# Side-chain replacements in an antibody Fv against a bacterial nucleotidyl transferase domain protein

The target is a bacterial polymerase nucleotidyl transferase domain-containing protein: MTTSHDIRTLIQIIVNKLVAEYAPKQVILFGSYAYGAPGPDSDIDLLIIKETPERFIDRWMAVKRILTGTHPSVPLEAIVLTPDEIEKRLAVGDQFIKEIFNKGEVLYAA

The starting Fv, with its heavy and light chains each numbered sequentially: VH: QVQLVQSGAEVKKPGASVKVSCKAFGYTFTGYPMHWVRQAPGQGLEWVGWINPDDGAANYAQKFQGRVTMTRDTSISTAYMELSRLRSDDTAVYYCARRSTTIKGIAIWGQGTMVTVSS VL: DIQMTQSPSSVSASVGDRVTIACRASENVILQLNWYQQRPGKAPQLLIYAADNLLSGVPSRFSGSGSGTDFTLTINSLQPEDFATYYCQQQFSYPLTFGGGTKLEIK

This is the structural model for those sequences.
């Protein structure tokens, strides 16, 4: 497992590539690297906010393609949501989404 | 202790320029964008722009495009905002400010610099 | 640009009162809405981030609510130190934009 400093460099590389090739509105780090105690098997967890007509699965595939080869030894989980989809989840009391905004770290904003 | 200390008040005539400085203490200057926000007397808050001190890249609100320049000197941990072709409605207190380490908004503010533009 | 509209522009209230301030965004800003308090002659101070999270040290009589486009700041049981101007501010999209402010005055 890379050190805390090394993981931050890796996250910045990932964000830079997302910004260049996907043009998201915001990227937010959540999970153990943002507010937990990361261990050897911890994921990099990203919420990617983007206005897009793409289907959910197509967004995920685009992100996976863009990030191919950037994190060979570190698992990465990405969720791509539109602002409207986030509001719909908040309207039904989605505490997972709420926690991301409460505790997450904004890595990029357009 | 994290602190932003700004240069003193300025009185300028219309058409002149002003350059306000903001010296940072207690944190790694290049690690955080520096925002500039102004407030005309008796009025609300208005975002002017921000600079990334690491590479000097700056982004300005469209209202100020062409009149504002944000720069920095990393050797003395100081950010600058220069506003040119001043007019009376540029009279305001100008704040430098820094975001918190996370998504928590603008938490650290300089004391403000009053810029008065009068004929 | 995302326009932020606050209402009312001023409120006259007594110590012990409950005050509600509204903020409306012209576009969906989800939870990226902050509230600031500004006392005369002072820089603004962050009170609430992400719509409803109090910054450390902010009294519990302050609360925020809302998401999307409609947000509310509530002060329960006003204290003398609460008479100030309050601003909402969106941080979803650049340029960052503030509401016009709400001045809270003692009756």
């Amino acid at each position: 497992m890379t050190t805390s400093h090394d993981i931050r460099t890796l996250i910045q590389i990932i964000v830079n590539k997302l910004v260049a090739e996907y043009a998201p509105k915001q990227v937010i780090l959540f999970g153990s690297y943002a507010y937990g105690a990361p261990g050897p098997d911890s994921d990099i967890d990203l919420l990617i906010i983007k206005e897009t007509p793409e289907r959910f699965i197509d967004r995920w595939m685009a992100v996976k393609r863009i990030l191919t080869g950037t994190h060979p030894s570190v698992p990465l989980e990405a969720i791509v949501l539109t602002p409207d989809e986030i509001e719909k989840r908040l309207a039904v009391g989605d505490q997972f989404i709420k926690e991301i905004f409460n505790k997450g770290e904004v890595l990029y904003a357009a | 202790q994290v602190q932003l200390v700004q240069s003193g008040a300025e009185v300028k005539k219309p058409g002149a320029s002003v350059k306000v400085s903001c010296k940072a203490f207690g944190y790694t200057f290049t690690g955080y964008p520096m925002h500039w926000v102004r407030q005309a007397p008796g009025q609300g808050l208005e975002w002017v722009g921000w600079i990334n001190p690491d590479d000097g890249a700056a982004n300005y609100a469209q209202k100020f495009q062409g009149r504002v320049t944000m720069t920095r000197d990393t050797s003395i941990s100081t950010a600058y905002m220069e506003l040119s072709r001043l007019r009376s409605d540029d009279t305001a207190v100008y704040y430098c400010a820094r975001r918190s380490t996370t998504i928590k908004g603008i938490a650290i503010w300089g004391q403000g610099t009053m810029v008065t533009v009068s004929s | 640009d995302i326009q932020m509209t606050q209402s009312p522009s001023s409120v006259s209230a007594s110590v012990g009162d409950r005050v509600t301030i509204a903020c409306r965004a012209s576009e969906n800003v989800i939870l990226q809405l902050n509230w600031y308090q500004q006392r005369p002659g002072k820089a603004p101070q962050l009170l609430i981030y992400a719509a409803d999270n109090l910054l450390s040290g902010v009294p519990s009589r302050f609360s925020g609510s809302g998401s999307g486009t409609d947000f509310t700041l509530t002060i329960n049981s006003l204290q003398p130190e609460d008479f100030a101007t309050y601003y909402c501010q969106q941080q979803f999209s650049y340029p960052l934009t503030f509401g016009g402010g709400t001045k809270l005055e003692i009756k």

All structures and binding outcomes here are computed predictions, and none has been measured.

Design 1. Given heavy Thr101→Leu and light Leu31→Ile, the model expects binding about equal to that of the starting Fv, which remains the reference, the best design so far. Heavy Thr101 has no stable contact with the target, and leucine only grazes target Gly104 and Glu105. Light Ile31 rests against target Leu90 and Phe101 just as leucine does, suggesting that this hydrophobic patch accepts either isomer. Several contacts elsewhere come and go with little net effect.

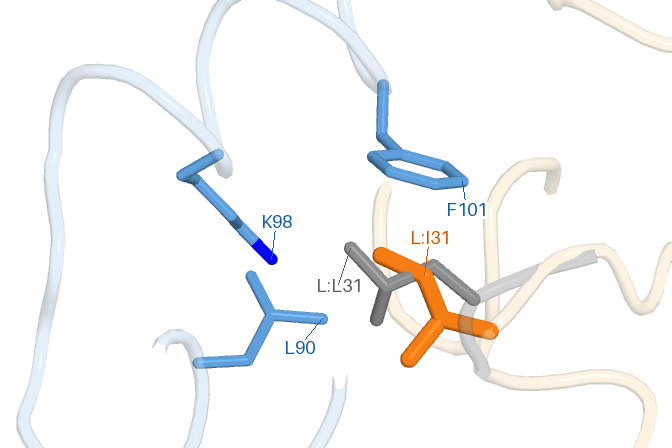
Light Leu31→Ile, with the old side chain in gray, the new one in orange, and target Leu90, Lys98 and Phe101 in blue. In every panel, a dashed line is a polar contact in that particular model; the text counts only contacts that most of the models share.

Design 2. The form with light Asn53→Pro and light Phe92→Val is predicted to grip the target far less tightly. In the reference, light Asn53 in CDR-L2 hydrogen-bonds to target Asn102, while light Phe92 in CDR-L3 lies against target Lys25, Gln26, Ile49 and Pro83. The variant cannot be placed reliably on the target. Proline lacks the side-chain amide and valine covers less surface than a phenyl ring, so either could be responsible.

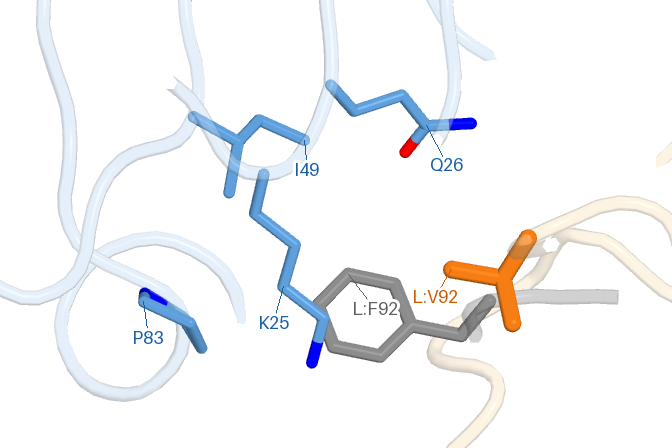
Light Phe92→Val beside target Lys25, Gln26, Ile49 and Pro83.

Design 3. Once heavy Ile103→Tyr and light Gln32→Ile are introduced, the Fv becomes a much weaker binder in the prediction. Heavy Ile103 in CDR-H3 ordinarily leans on target Val106, and light Gln32 in CDR-L1 hydrogen-bonds to target Gln26 while touching Phe101. No dependable binding geometry emerges for the variant. Tyrosine may be too bulky, and isoleucine cannot supply the side-chain hydrogen bond, but their effects cannot be separated.

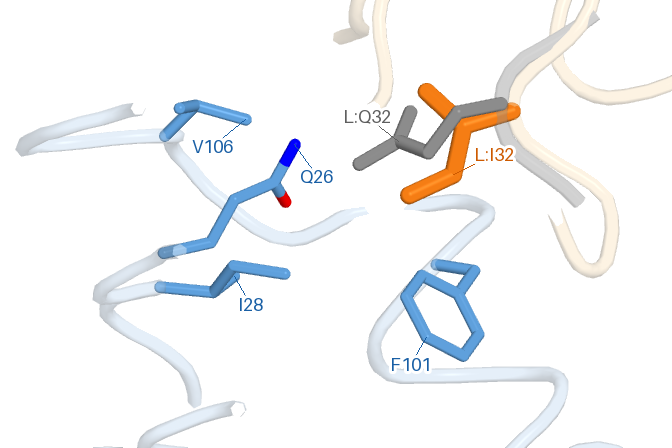
Light Gln32→Ile among target Gln26, Ile28, Phe101 and Val106.

Design 4. Predicted affinity after light Asn28→His stands far below that of the reference. This CDR-L1 asparagine sits against a target helix, touching Pro83 and hydrogen-bonding both to its backbone and to Asp84. With histidine, the modelled complex is too uncertain to read. Histidine can form hydrogen bonds too, so the likely difficulty is that its larger ring puts the polar atoms in different places.

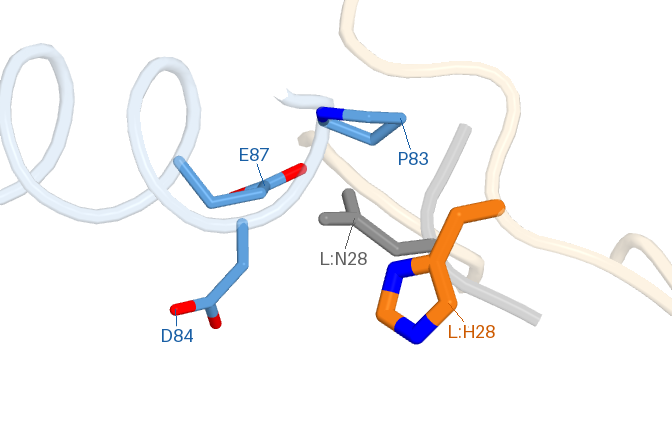
Light Asn28→His beside target Pro83, Asp84 and Glu87.

Design 5. Given light Ser93→Val, the model expects greatly improved binding, and this design becomes the reference. The serine, in CDR-L3, hydrogen-bonds to target Lys25, whereas valine only brushes target Lys25 and Ala110. These contacts do not explain the gain. One possibility is that the β-branched valine steadies the loop between light Phe92 and light Tyr94, both of which lie against the target.

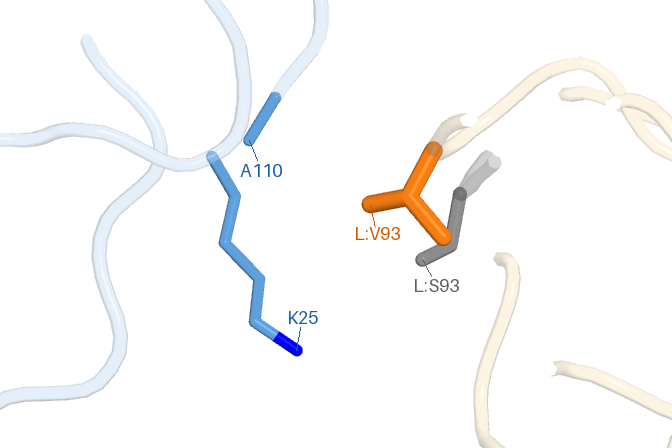
Light Ser93→Val near target Lys25 and Ala110.

Design 6. The light Phe92→His form is expected to hold the target far less tightly than the new reference. Phenylalanine meets target Ile49 and Pro83 as well as Lys25 and Gln26, but the histidine variant has no trustworthy placement. Histidine keeps a flat ring while being smaller and more polar, so aromatic character alone appears insufficient for this partly nonpolar site.

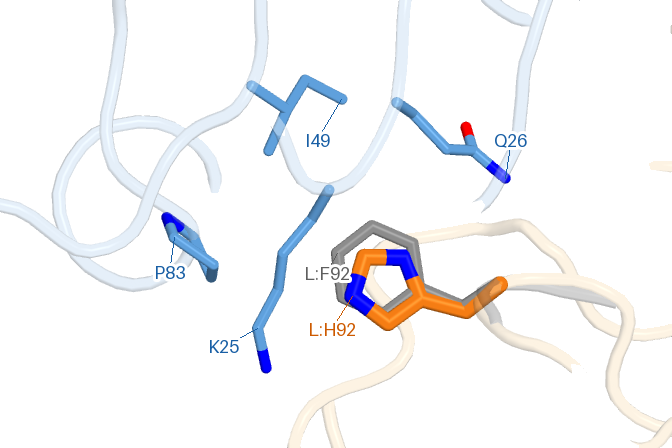
Light Phe92→His, laid onto the pose of the reference, with target Lys25, Gln26, Ile49 and Pro83.

Design 7. Once light Asn28→His and light Asn53→Thr are introduced, the Fv is computed to be a far weaker binder. In the reference, these asparagines hydrogen-bond to the backbone of target Pro83 and to target Asn102, respectively. The variant's contacts cannot be assigned with confidence. Histidine alone is very costly in design 4 and could account for this result, so little can be concluded about threonine.

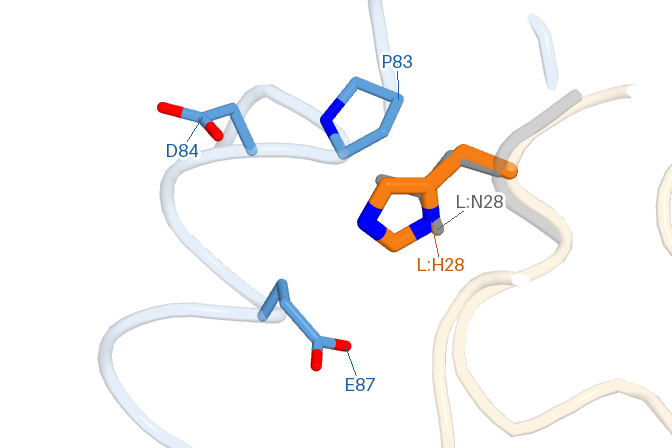
Light Asn28→His with target Pro83, Asp84 and Glu87 nearby.

Design 8. Modelled affinity after light Asp52→Arg falls far below that of the reference. The aspartate, in CDR-L2, forms a salt bridge with target Lys98. Arginine instead puts a positive charge close to that positive lysine. Exchanging attraction for repulsion is the most likely cause of the loss.

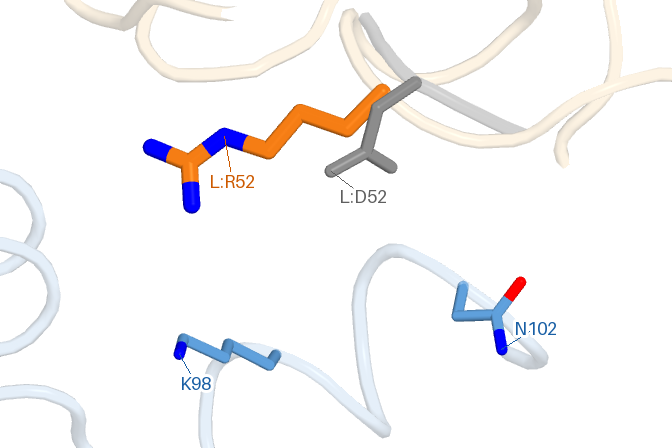
Light Asp52→Arg beside target Lys98 and Asn102.

Design 9. Given heavy Arg99→Gly and light Phe92→Tyr, the model expects diminished binding. Light Tyr92 keeps the contacts with target Lys25, Gln26 and Ile49, including the backbone hydrogen bond to Gln26, but loses Pro83. Heavy position 99 makes no lasting contact in either form, though heavy Ile103 now reaches target Phe101. The added hydroxyl may shift the ring, or glycine may loosen CDR-H3; the paired replacements leave this open.

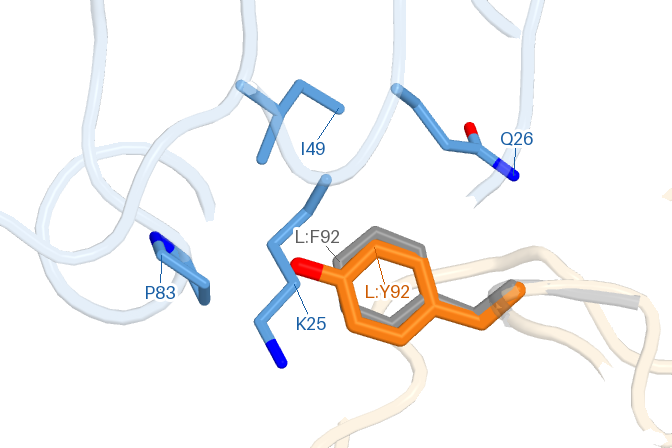
Light Phe92→Tyr among target Lys25, Gln26, Ile49 and Pro83.

Design 10. The heavy Ile103→Ser form is predicted to grip the target more tightly, and it becomes the reference, with light Val93 retained. Isoleucine rests on target Val106, while serine has no persistent partner on the target. A lost contact does not by itself explain an improvement. Perhaps a small polar residue lets CDR-H3 settle more comfortably.

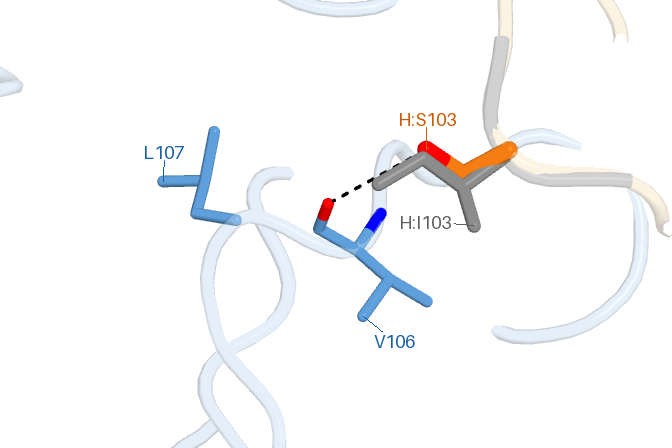
Heavy Ile103→Ser near target Val106 and Leu107.

Design 11. Once light Val93→Ser is introduced, restoring the starting residue, the Fv becomes a weaker binder in the model. Serine regains its hydrogen bond to target Lys25 in place of valine's glancing contacts, while light Asn28 loses its packing against target Pro83. The direction agrees with design 5, and valine stays. A hydrogen bond to a flexible lysine may be worth little when water can satisfy both partners.

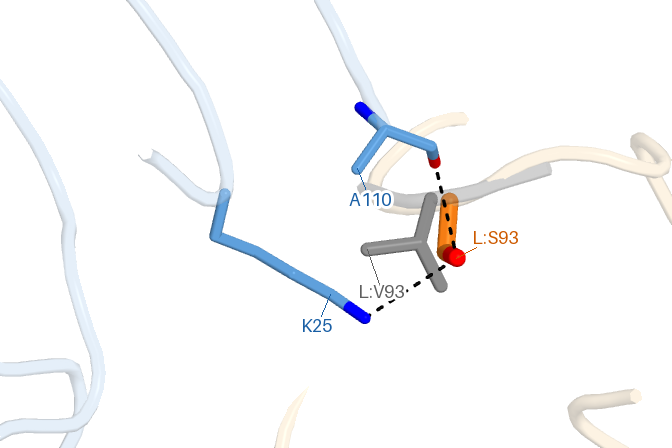
Light Val93→Ser near target Lys25 and Ala110.

Design 12. Computed affinity after heavy Ala58→Thr and heavy Ser100→Asp stands above that of the reference, and both replacements are carried forward. Position 58 lies in CDR-H2 and position 100 in CDR-H3, and neither engages the target steadily before or after. The contacts therefore offer no explanation. Loop shape or longer-range electrostatics may contribute, but neither replacement can be credited alone.

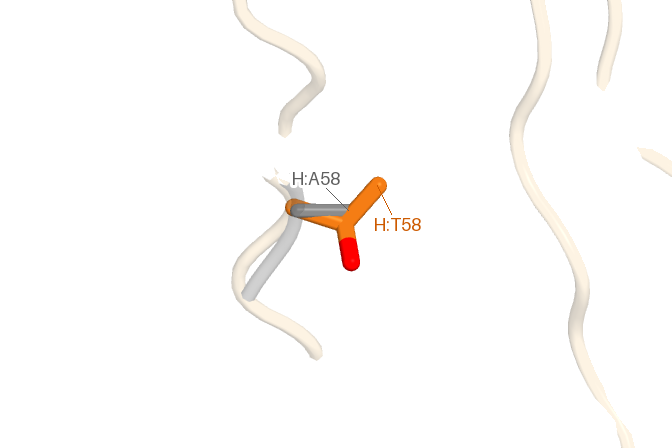
Heavy Ala58→Thr, with no target residue close enough to be drawn.

Design 13. Given light Asn28→Tyr, the model expects greatly diminished binding. Asparagine's hydrogen bonds to target Asp84 and the Pro83 backbone disappear, along with its packing, and tyrosine finds no stable contact of its own. A new contact between light Ile30 and target Ile49 does not compensate. As with histidine, a ring seems poorly suited to a site that a compact amide fits closely.

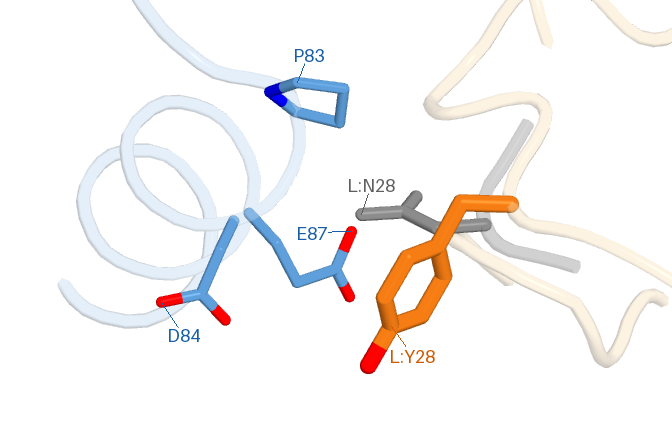
Light Asn28→Tyr beside target Pro83, Asp84 and Glu87.

Design 14. The light Gln32→Asn form is predicted to grip the target about as tightly as the reference, which keeps its glutamine. Glutamine hydrogen-bonds to target Gln26 and lies against both Gln26 and Phe101; asparagine, one methylene shorter, only skims them. Meanwhile, light Glu27 gains a salt bridge with target Lys25, and light Ile30 reaches target Ile49. These gains may offset the shorter reach.

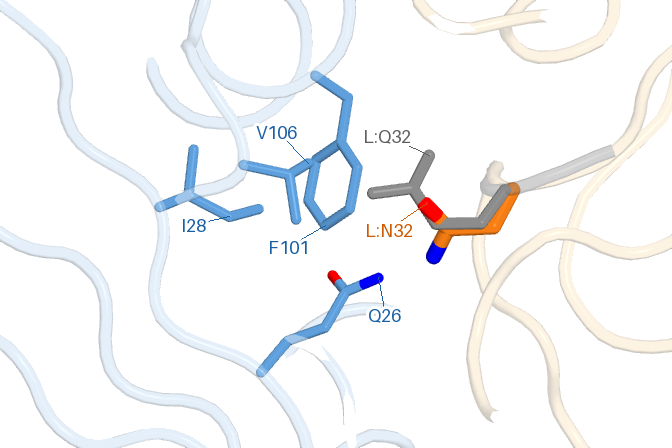
Light Gln32→Asn among target Gln26, Ile28, Phe101 and Val106.

Design 15. Once light Asn28→Leu is introduced, the Fv is expected to be a much weaker binder. Leucine resembles asparagine in shape and touches target Pro83, Asp84 and Glu87, but it forms neither hydrogen bond and sets a nonpolar group beside two carboxylates. Light Leu31 also loses its packing with target Phe101, light Gln32 its packing with target Gln26, and light Ser67 its hydrogen bond to target Glu87. Taken with histidine and tyrosine, this suggests that the site needs both small size and polarity.

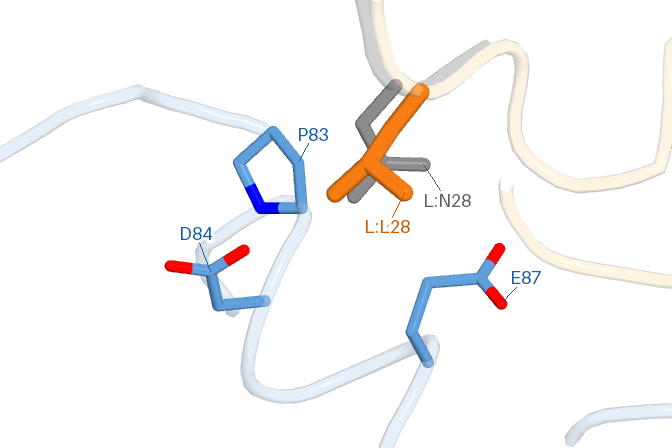
Light Asn28→Leu beside target Pro83, Asp84 and Glu87.

Design 16. Predicted affinity after light Phe92→Asn stands far below that of the reference. The phenyl ring spans target Lys25, Gln26, Ile49 and Pro83, and with asparagine the model settles on no convincing complex. A small polar amide probably cannot cover that surface, a reading consistent with the designs carrying valine or histidine here.

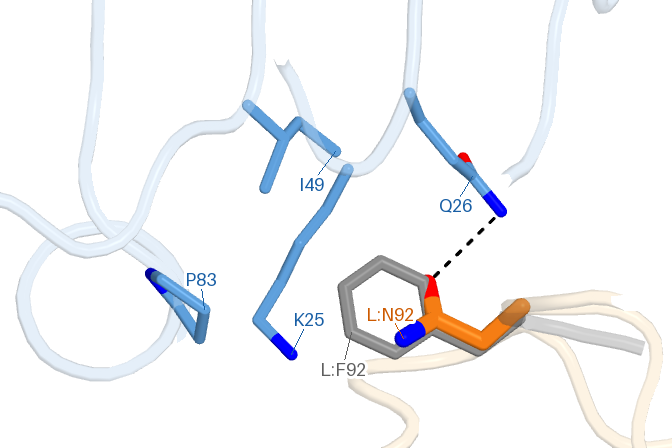
Light Phe92→Asn with target Lys25, Gln26, Ile49 and Pro83.

The best overall is design 12, which is predicted to bind far better than the starting Fv. It carries light Ser93→Val together with heavy Ala58→Thr, Ser100→Asp and Ile103→Ser: VH: QVQLVQSGAEVKKPGASVKVSCKAFGYTFTGYPMHWVRQAPGQGLEWVGWINPDDGATNYAQKFQGRVTMTRDTSISTAYMELSRLRSDDTAVYYCARRDTTSKGIAIWGQGTMVTVSS VL: DIQMTQSPSSVSASVGDRVTIACRASENVILQLNWYQQRPGKAPQLLIYAADNLLSGVPSRFSGSGSGTDFTLTINSLQPEDFATYYCQQQFVYPLTFGGGTKLEIK

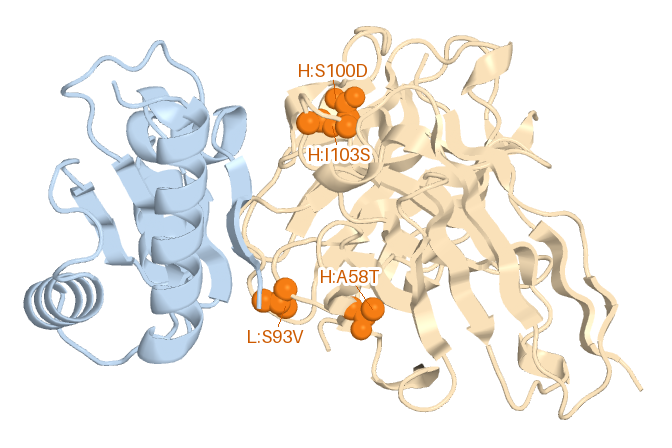
The whole final complex, with the target in pale blue, the binder in pale orange, and side chains that differ from the start as orange spheres.

The predictions favor an interface carried mainly by the light chain, as seen in the confidently modelled final complex. Three light positions stand out. Position 28 favors asparagine, whose compact amide bonds to target Asp84 and the Pro83 backbone. Position 92 favors phenylalanine, a large nonpolar ring lying across target Lys25, Gln26, Ile49 and Pro83. Position 52 favors the negative charge of aspartate opposite target Lys98.

Around these, light Ile30 and Leu31 cover the hydrophobic surface formed by target Ile86, Leu90 and Phe101. Light Gln32 and Asn53 offer amides to target Gln26 and Asn102, and light Tyr94 lies against target Ala109 and Ala110. Light framework residues Ser67 and Gly68 hydrogen-bond to target Glu87. The heavy chain contributes Lys104, which bonds to the backbone of target Gly104 and rests on target Glu105 and Val106. Most of these supporting roles are read from the structure and are not tested singly.

Where direct contact is slight or absent, the predictions favor valine at light 93, serine at heavy 103, and heavy Thr58 with Asp100 as a pair. They argue against a ring or a nonpolar side chain at light 28, a smaller or more polar one at light 92, and a positive charge at light 52. They also caution against judging a replacement by contacts alone, since giving up a hydrogen bond at light 93 and a packing contact at heavy 103 each accompanies better predicted binding.